Mutating a minibinder against a MarR family regulator

The target is a MarR family transcriptional regulator from Actinomycetota, possibly a single domain of it.

Target sequence: MGFLLSQLGAANAKRFAEILAPVGLEPRQFAVLRHLAQAEGRSQQALADSLRIPPSRMVALIDELEERALVERRLNPDDRRARALFVTEAGREVLGRAMSLGMAHEGALCSVLRPGEREQLLDMLQRVAGSQGLQPGVHPELATGEPPPHP

Starting binder sequence: PKLSREEVRRLLRRVFAGMGFDEDLSLEMYYIMYRKVPEADLRAYFRQQGLSDEQIDAILEVLKEAAEEYEAAQ

Co-folded model of the target and the binder:
Amino acid sequence: MGFLLSQLGAANAKRFAEILAPVGLEPRQFAVLRHLAQAEGRSQQALADSLRIPPSRMVALIDELEERALVERRLNPDDRRARALFVTEAGREVLGRAMSLGMAHEGALCSVLRPGEREQLLDMLQRVAGSQGLQPGVHPELATGEPPPHP
Amino acid sequence: PKLSREEVRRLLRRVFAGMGFDEDLSLEMYYIMYRKVPEADLRAYFRQQGLSDEQIDAILEVLKEAAEEYEAAQ
């Protein structure tokens, strides 16, 4: 099983990056947009902590997304040092397109499964991932700049 | 709707867990699904999950209600 998980993980990560290319997103940019849409007004530091992205890398990612008008920074009137991050209407459009492509990919990936097996597989994968301390929506290989710490 | 709001939420959580993100969808995410993802794509995806047209209609109704709630809060 372990070797198959490694093969599937690598193949899926490569395919995911290819799927995002038509909307002009890298996987880390997608993760940032999706995470912000789940938690409005989050600070850049809170976002970096949640995604396990180094602060300097997060600054660069947010700058790239803001330059494309996909996110915006708003001043926090109670703390001028902390800026709240928001997804723009253009960011929501791009995220919707990315979700459509992701749904098509997920459907194709699971097309070889029998009825009900997709739900069973997901449940088993979630339990195994939980036993390993993996966080939902946080992919270690997307936290670039440094390799994962040695176990 | 034929399905409860909670049952629809569980189905949506399952769908998006496979995409590497999410235990609970925010209202903004429901808004994006309903307003920014083409309805034909949503229907095709849910049919591929084995859902009936009645179940898909119930899901879309919950998405619509959540999207309207999000819009009203803006």
């Amino acid at each position: 099983m372990g070797f198959l998980l490694s093969q599937l993980g690598a193949a899926n990560a490569k395919r995911f990056a290819e799927i995002l290319a038509p909307v002009g997103l890298e996987p880390r940019q997608f993760a940032v947009l999706r995470h912000l849409a789940q938690a409005e007004g989050r600070s850049q530091q809170a976002l970096a902590d949640s995604l396990r992205i180094p602060p300097s890398r997060m600054v660069a990612l947010i700058d790239e997304l803001e330059e494309r008008a996909l996110v915006e920074r708003r001043l926090n009137p109670d703390d001028r040092r902390a800026r709240a991050l928001f997804v723009t209407e253009a960011g929501r459009e791009v995220l919707g397109r990315a979700m459509s492509l992701g749904m098509a990919h997920e459907g194709a990936l699971c097309s070889v499964l029998r009825p009900g097996e997709r739900e069973q597989l997901l449940d088993m994968l979630q339990r195994v991932a939980g036993s390993q301390g993996l966080q939902p929506g946080v992919h270690p290989e997307l936290a670039t700049g440094e390799p994962p710490p040695h176990p | 709707p034929k399905l409860s709001r909670e049952e629809v939420r569980r189905l949506l959580r399952r769908v998006f867990a496979g995409m590497g993100f999410d235990e609970d969808l925010s209202l903004e995410m429901y808004y994006i699904m309903y307003r920014k993802v083409p309805e034909a794509d949503l229907r095709a995806y849910f049919r591929q999950q084995g859902l009936s047209d009645e179940q898909i209609d119930a899901i879309l109704e919950v998405l619509k209600e959540a999207a309207e709630e999000y819009e009203a809060a803006q």

All structures and binding effects described here are inferred by computation, and none has been measured.

What happens when the starting binder, our first parent, takes Met29Asp, Lys36Ala and Tyr45Phe together? Predicted binding stays about level, and the parent is kept. Met29 lies against target Ala37, Gln38 and Met99, whereas aspartate only grazes Gln38. Ala36 gives up lysine's salt bridges to target Glu89 and Glu93, and Phe45 keeps its packing but loses the hydrogen bond to target Arg118. The binder shifts, and new backbone hydrogen bonds to that arginine may compensate.

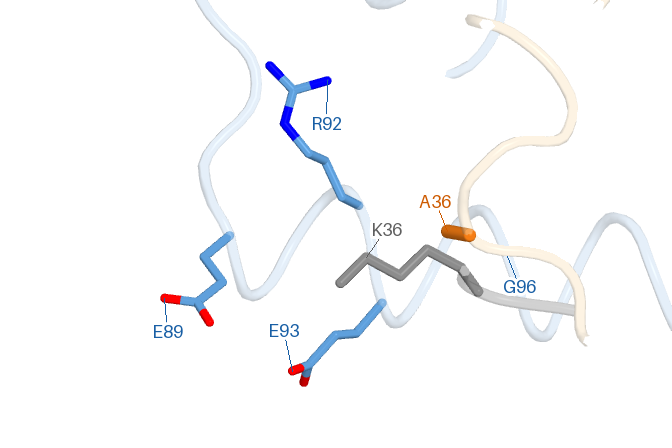
Lys36Ala near target Glu89, Arg92 and Glu93, with the old side chain gray, the new one orange and target residues blue. Dashes in these pictures mark polar contacts in a single prediction; only those that persist from model to model count as bonds in the text.

What does Gln48Glu do in the binder's third helix? It is predicted to boost binding, and this design becomes the parent. Glutamine merely brushes target Gly107, while the similarly sized but negative glutamate forms a salt bridge with target Arg118. That pairing may explain the gain, along with a new hydrogen bond from binder Tyr31 to target Glu89.

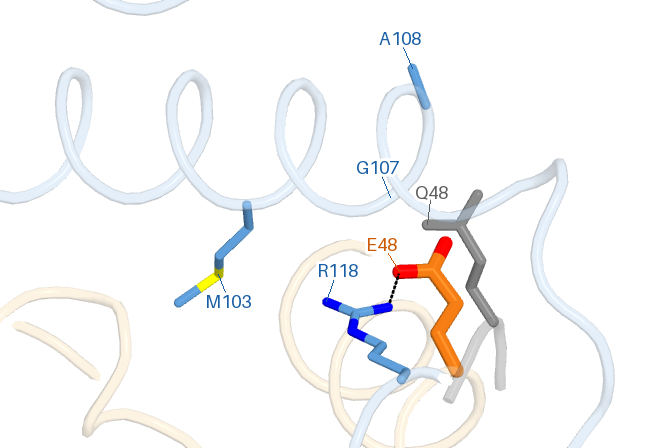
Gln48Glu with target Met103, Gly107 and Arg118.

Does Leu12Met, in the first helix, matter? The predicted effect is neutral, so leucine stays. One hydrophobic side chain replaces another, and neither makes lasting contact with the target.

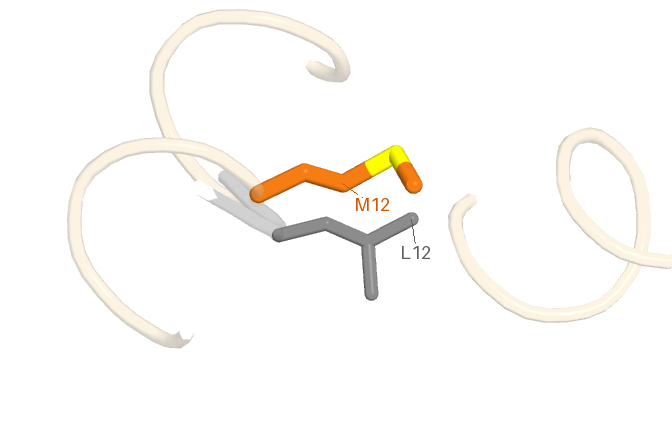
Leu12Met, with no target residue near enough to draw.

How about Ser26Asp, in the loop before the second helix? It ranks about level with the parent and is set aside. Serine hydrogen-bonds to target Gln38 and the backbone of Ala37, while aspartate hardly reaches either. Added packing from binder Phe16 and Met19 around target Met99, Gly102 and Met103 may offset the loss.

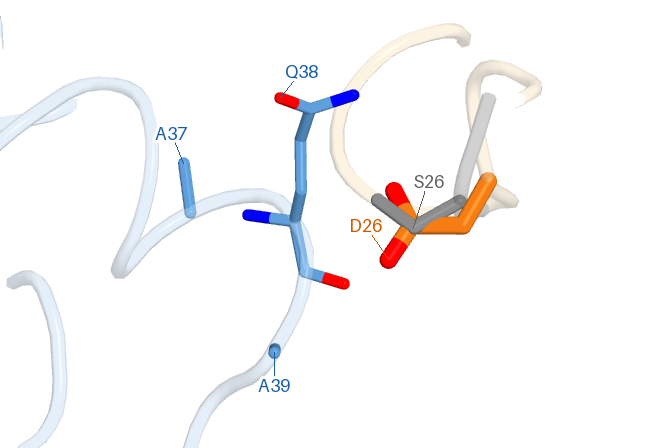
Ser26Asp beside target Ala37, Gln38 and Ala39.

What if Glu28Val removes a charge from the second helix? This is expected to hurt binding badly, and it is dropped. Although close to the like-charged target Glu40, glutamate rests against target Ala37 and forms a salt bridge with Arg92. Valine cannot make that bridge, a plausible cause, though the variant cannot be placed reliably on the target.

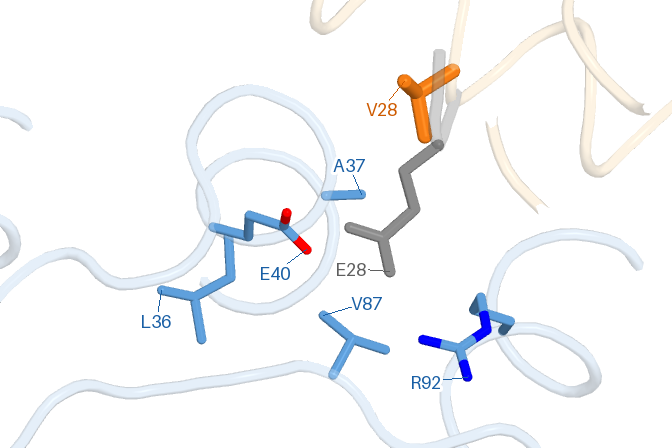
Glu28Val laid onto the parent's pose, near target Ala37, Glu40 and Arg92.

What follows when Phe21Ala takes an aromatic ring out of the loop? Little change in binding is predicted, and the parent stands. The ring lies against target Arg34 and Gln38, while alanine only skims Arg34, so this packing appears dispensable.

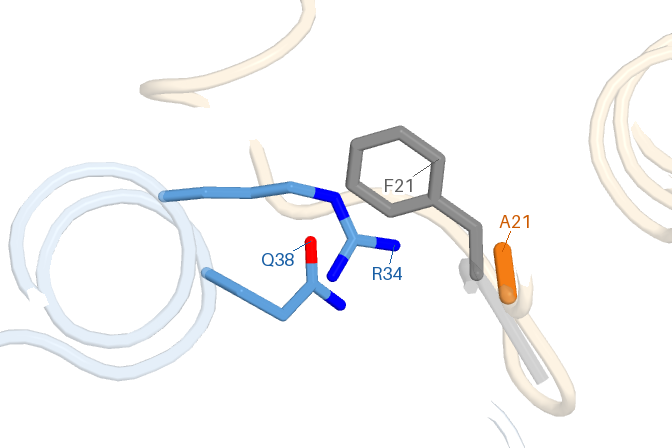
Phe21Ala with target Arg34 and Gln38.

How does Arg14Tyr fare in the first helix? It ranks neither clearly higher nor lower and is not kept. A salt bridge to target Glu119 gives way to tyrosine packing against target Glu106, Arg118, Glu119 and Leu122, while binder Arg13 pairs with target Asp123. Other contacts loosen, and the exchanges seem to cancel.

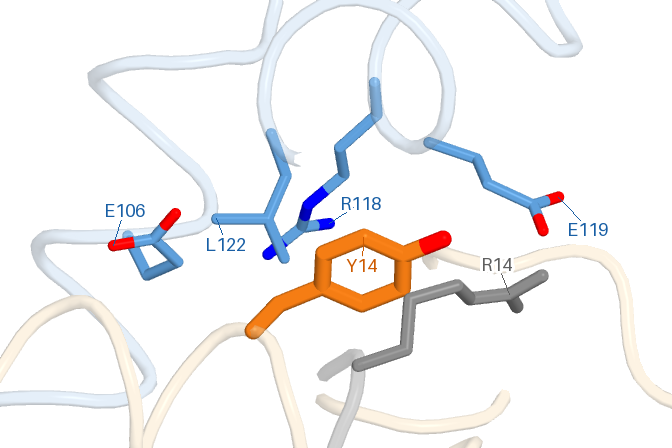
Arg14Tyr near target Glu106, Arg118, Glu119 and Leu122, with the parent laid onto the new pose.

What does Met29Asp do on its own? The predicted effect is strongly negative, so methionine stays. Its contacts with target Ala37, Gln38 and Met99 form a largely nonpolar patch that probably suits a short, charged side chain poorly, and the variant has no dependable bound model. Yet the first round tolerated this mutation with other changes and a shifted pose, so its cost appears to depend on context.

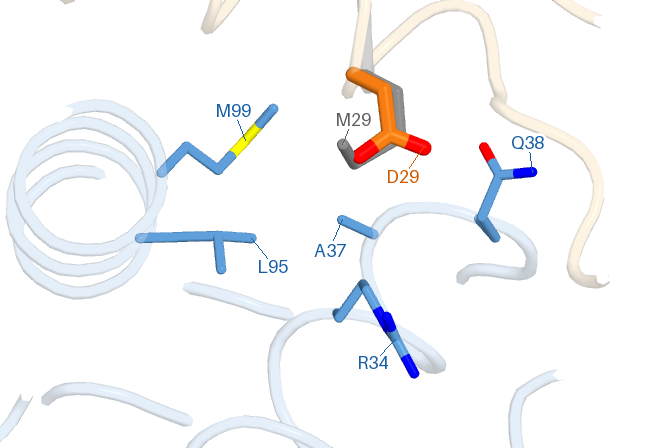
Met29Asp laid onto the parent's pose, among target Ala37, Gln38 and Met99.

Where do Asp22Thr, Leu25Phe and Ile32Leu together leave the design? It ranks far lower and is discarded. Thr22 still meets target Pro136, and Phe25 extends a faint touch on target Gln38 into packing with Arg34, Ala37 and Gln38. But Leu32 keeps target Arg92 while losing Leu95, and the shifted binder gives up hydrogen bonds to target Arg34 and Ala37. No single mutation can be blamed.

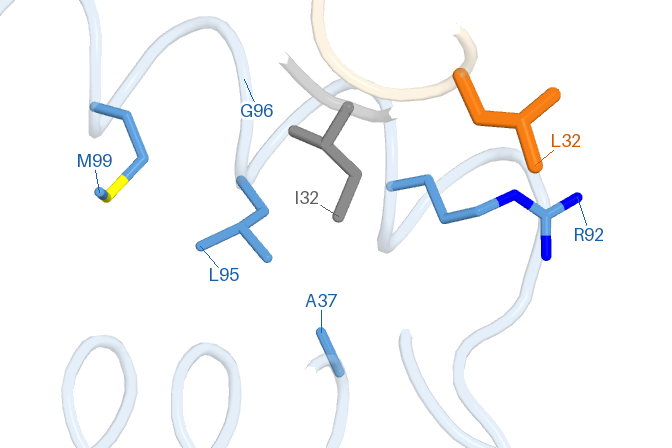
Ile32Leu with target Arg92, Leu95 and Met99.

And Ile32Asn alone? It is predicted to diminish binding sharply, and the parent is retained. Isoleucine nestles against target Arg92 and Leu95. A polar amide is probably a poor partner for leucine and the hydrocarbon stem of arginine, although the variant's placement is too uncertain to show its contacts.

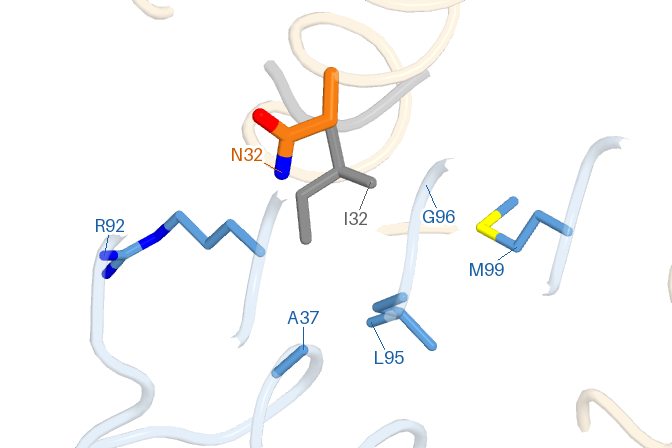
Ile32Asn near target Arg92, Leu95 and Gly96.

What comes of combining Phe21Ser, Met29Trp and Lys36Ile? The set is expected to hurt binding greatly and is left behind. In a shifted pose, position 21 trades target Arg34 and Gln38 for Pro136, and bulky Trp29 retains only target Met99. Ile36 meets target Arg92 and Leu95 but forfeits the salt bridges to Glu89 and Glu93. Each position has tolerated a change in an earlier round, and their shares here cannot be separated.

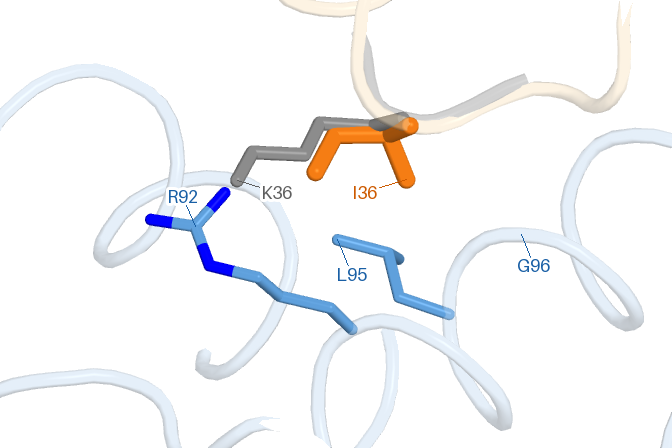
Lys36Ile near target Arg92, Leu95 and Gly96, with the parent laid onto the new pose.

Does the loop mutation Asp24His make a difference? Predicted binding is much the same, and aspartate remains. Both residues hydrogen-bond to target Gln38 through their backbone, which probably explains why the swap matters so little.

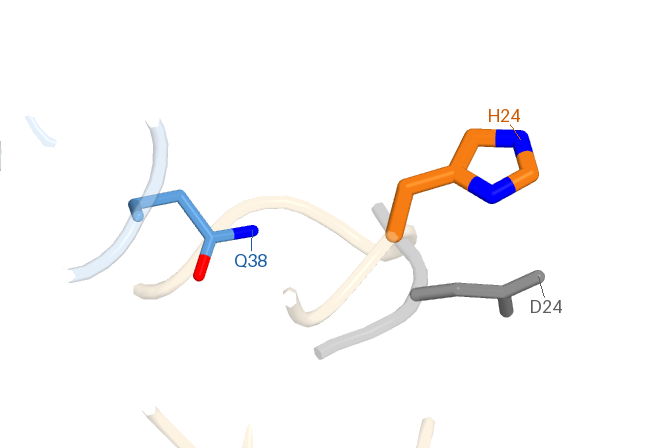
Asp24His beside target Gln38.

What if Leu12Met returns with Ala44Lys and Leu63Met, in the third and fourth helices? The predicted effect is positive, and all three pass into a new parent. None of these positions steadily touches the target, before or after. Binder Met29 gains contact with target Arg34, but the contacts do not really explain the result. Leu12Met was neutral alone, which points to the other mutations or the combination.

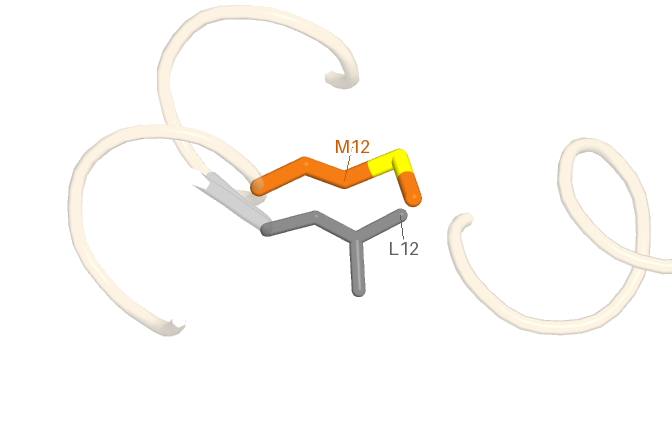
Leu12Met in the triple mutant, with no target residue close enough to show.

How does the loop take Gly20His? The design ranks about the same and is not adopted. Glycine's backbone hydrogen bond to target Gly137 is replaced by histidine packing against that residue. The salt bridge from binder Glu48 to target Arg118 also disappears, suggesting that this parent does not depend on it.

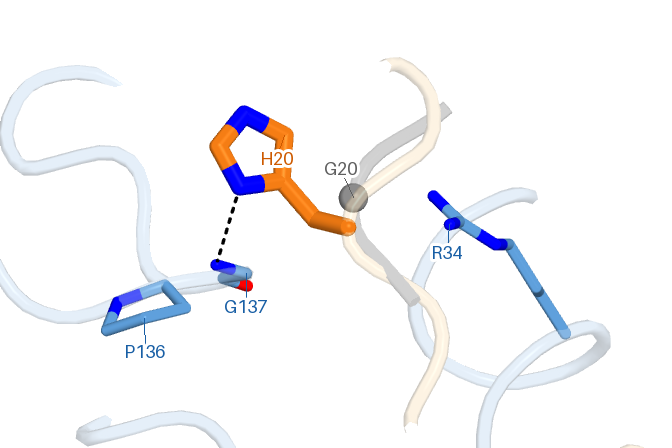
Gly20His with target Arg34, Pro136 and Gly137.

What about Arg14Met? It is expected neither to help nor to hurt appreciably, so arginine stays. Methionine loses the salt bridge to target Glu119 and makes only glancing contact there and with Leu122. As with tyrosine, the bridge seems optional.

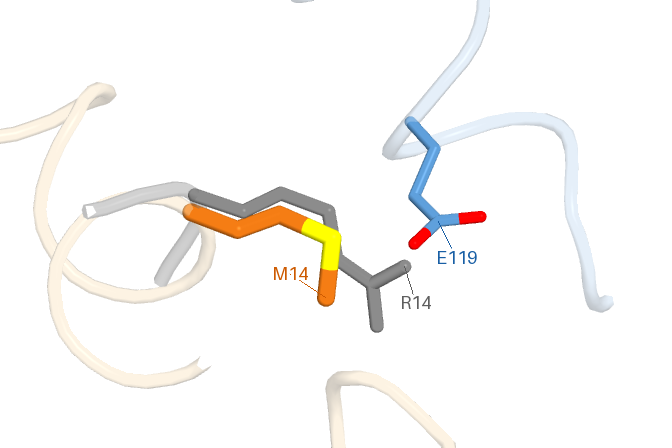
Arg14Met near target Glu119.

What does Tyr30Lys do in the second helix? It is predicted to boost binding and is carried forward. Neither side chain has a persistent target contact. Elsewhere, binder Met19 gains packing with target Gly102 and the binder's Gly20 backbone hydrogen-bonds to target Arg34, while binder Met29 loses target Met99. The benefit may be indirect, and the contacts leave its cause open.

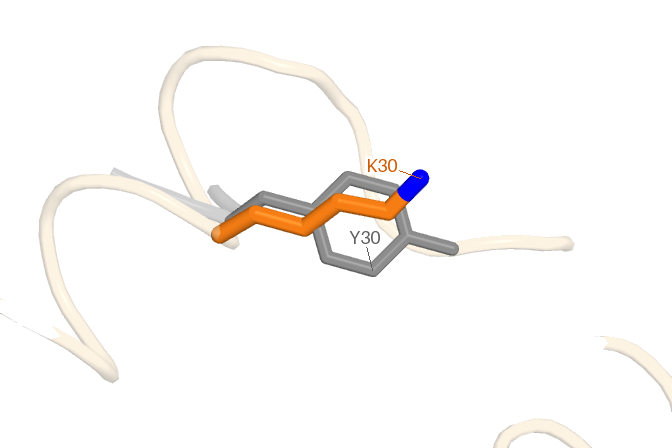
Tyr30Lys, with no target residue within drawing range.

That round yields the best design, which carries Leu12Met, Tyr30Lys, Ala44Lys, Gln48Glu and Leu63Met. It ranks far higher than the start, and its interface is modelled with confidence.

Final binder sequence: PKLSREEVRRLMRRVFAGMGFDEDLSLEMKYIMYRKVPEADLRKYFREQGLSDEQIDAILEVMKEAAEEYEAAQ

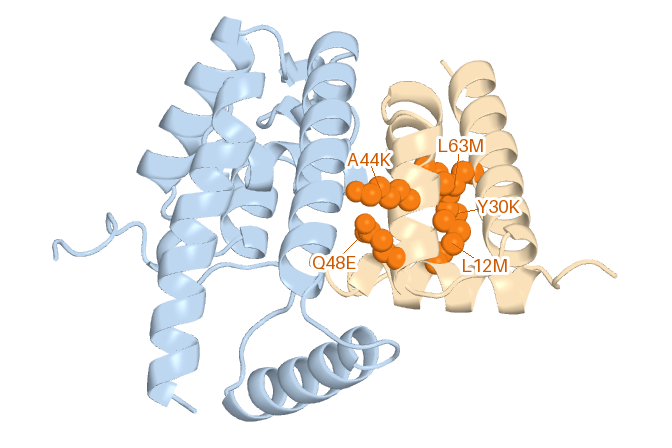
The final complex, with the target pale blue, the binder pale orange and side chains that differ from the start as orange spheres.

So what does this target want from a binder? The predictions favor a second helix with an acidic side chain at 28 facing target Arg92, isoleucine at 32 against target Arg92 and Leu95, and a flexible, nonpolar methionine at 29 beside target Ala37 and Gln38. Around these, binder Met19, Met33 and Leu42 cover the hydrophobic patch at target Met99 and Met103, though none of the three was varied.

The predictions also favor glutamate at binder position 48, although its salt bridge is absent from the final model, and, away from the interface, lysine at 30 and the Met12, Lys44 and Met63 combination. Binder positions 14, 20, 21, 24 and 26 tolerate the single mutations tried, even where contacts vanish. The changes to avoid, by these predictions, are valine at 28, asparagine at 32, aspartate alone at 29, and the two pose-shifting combinations that include Leu32 or Trp29.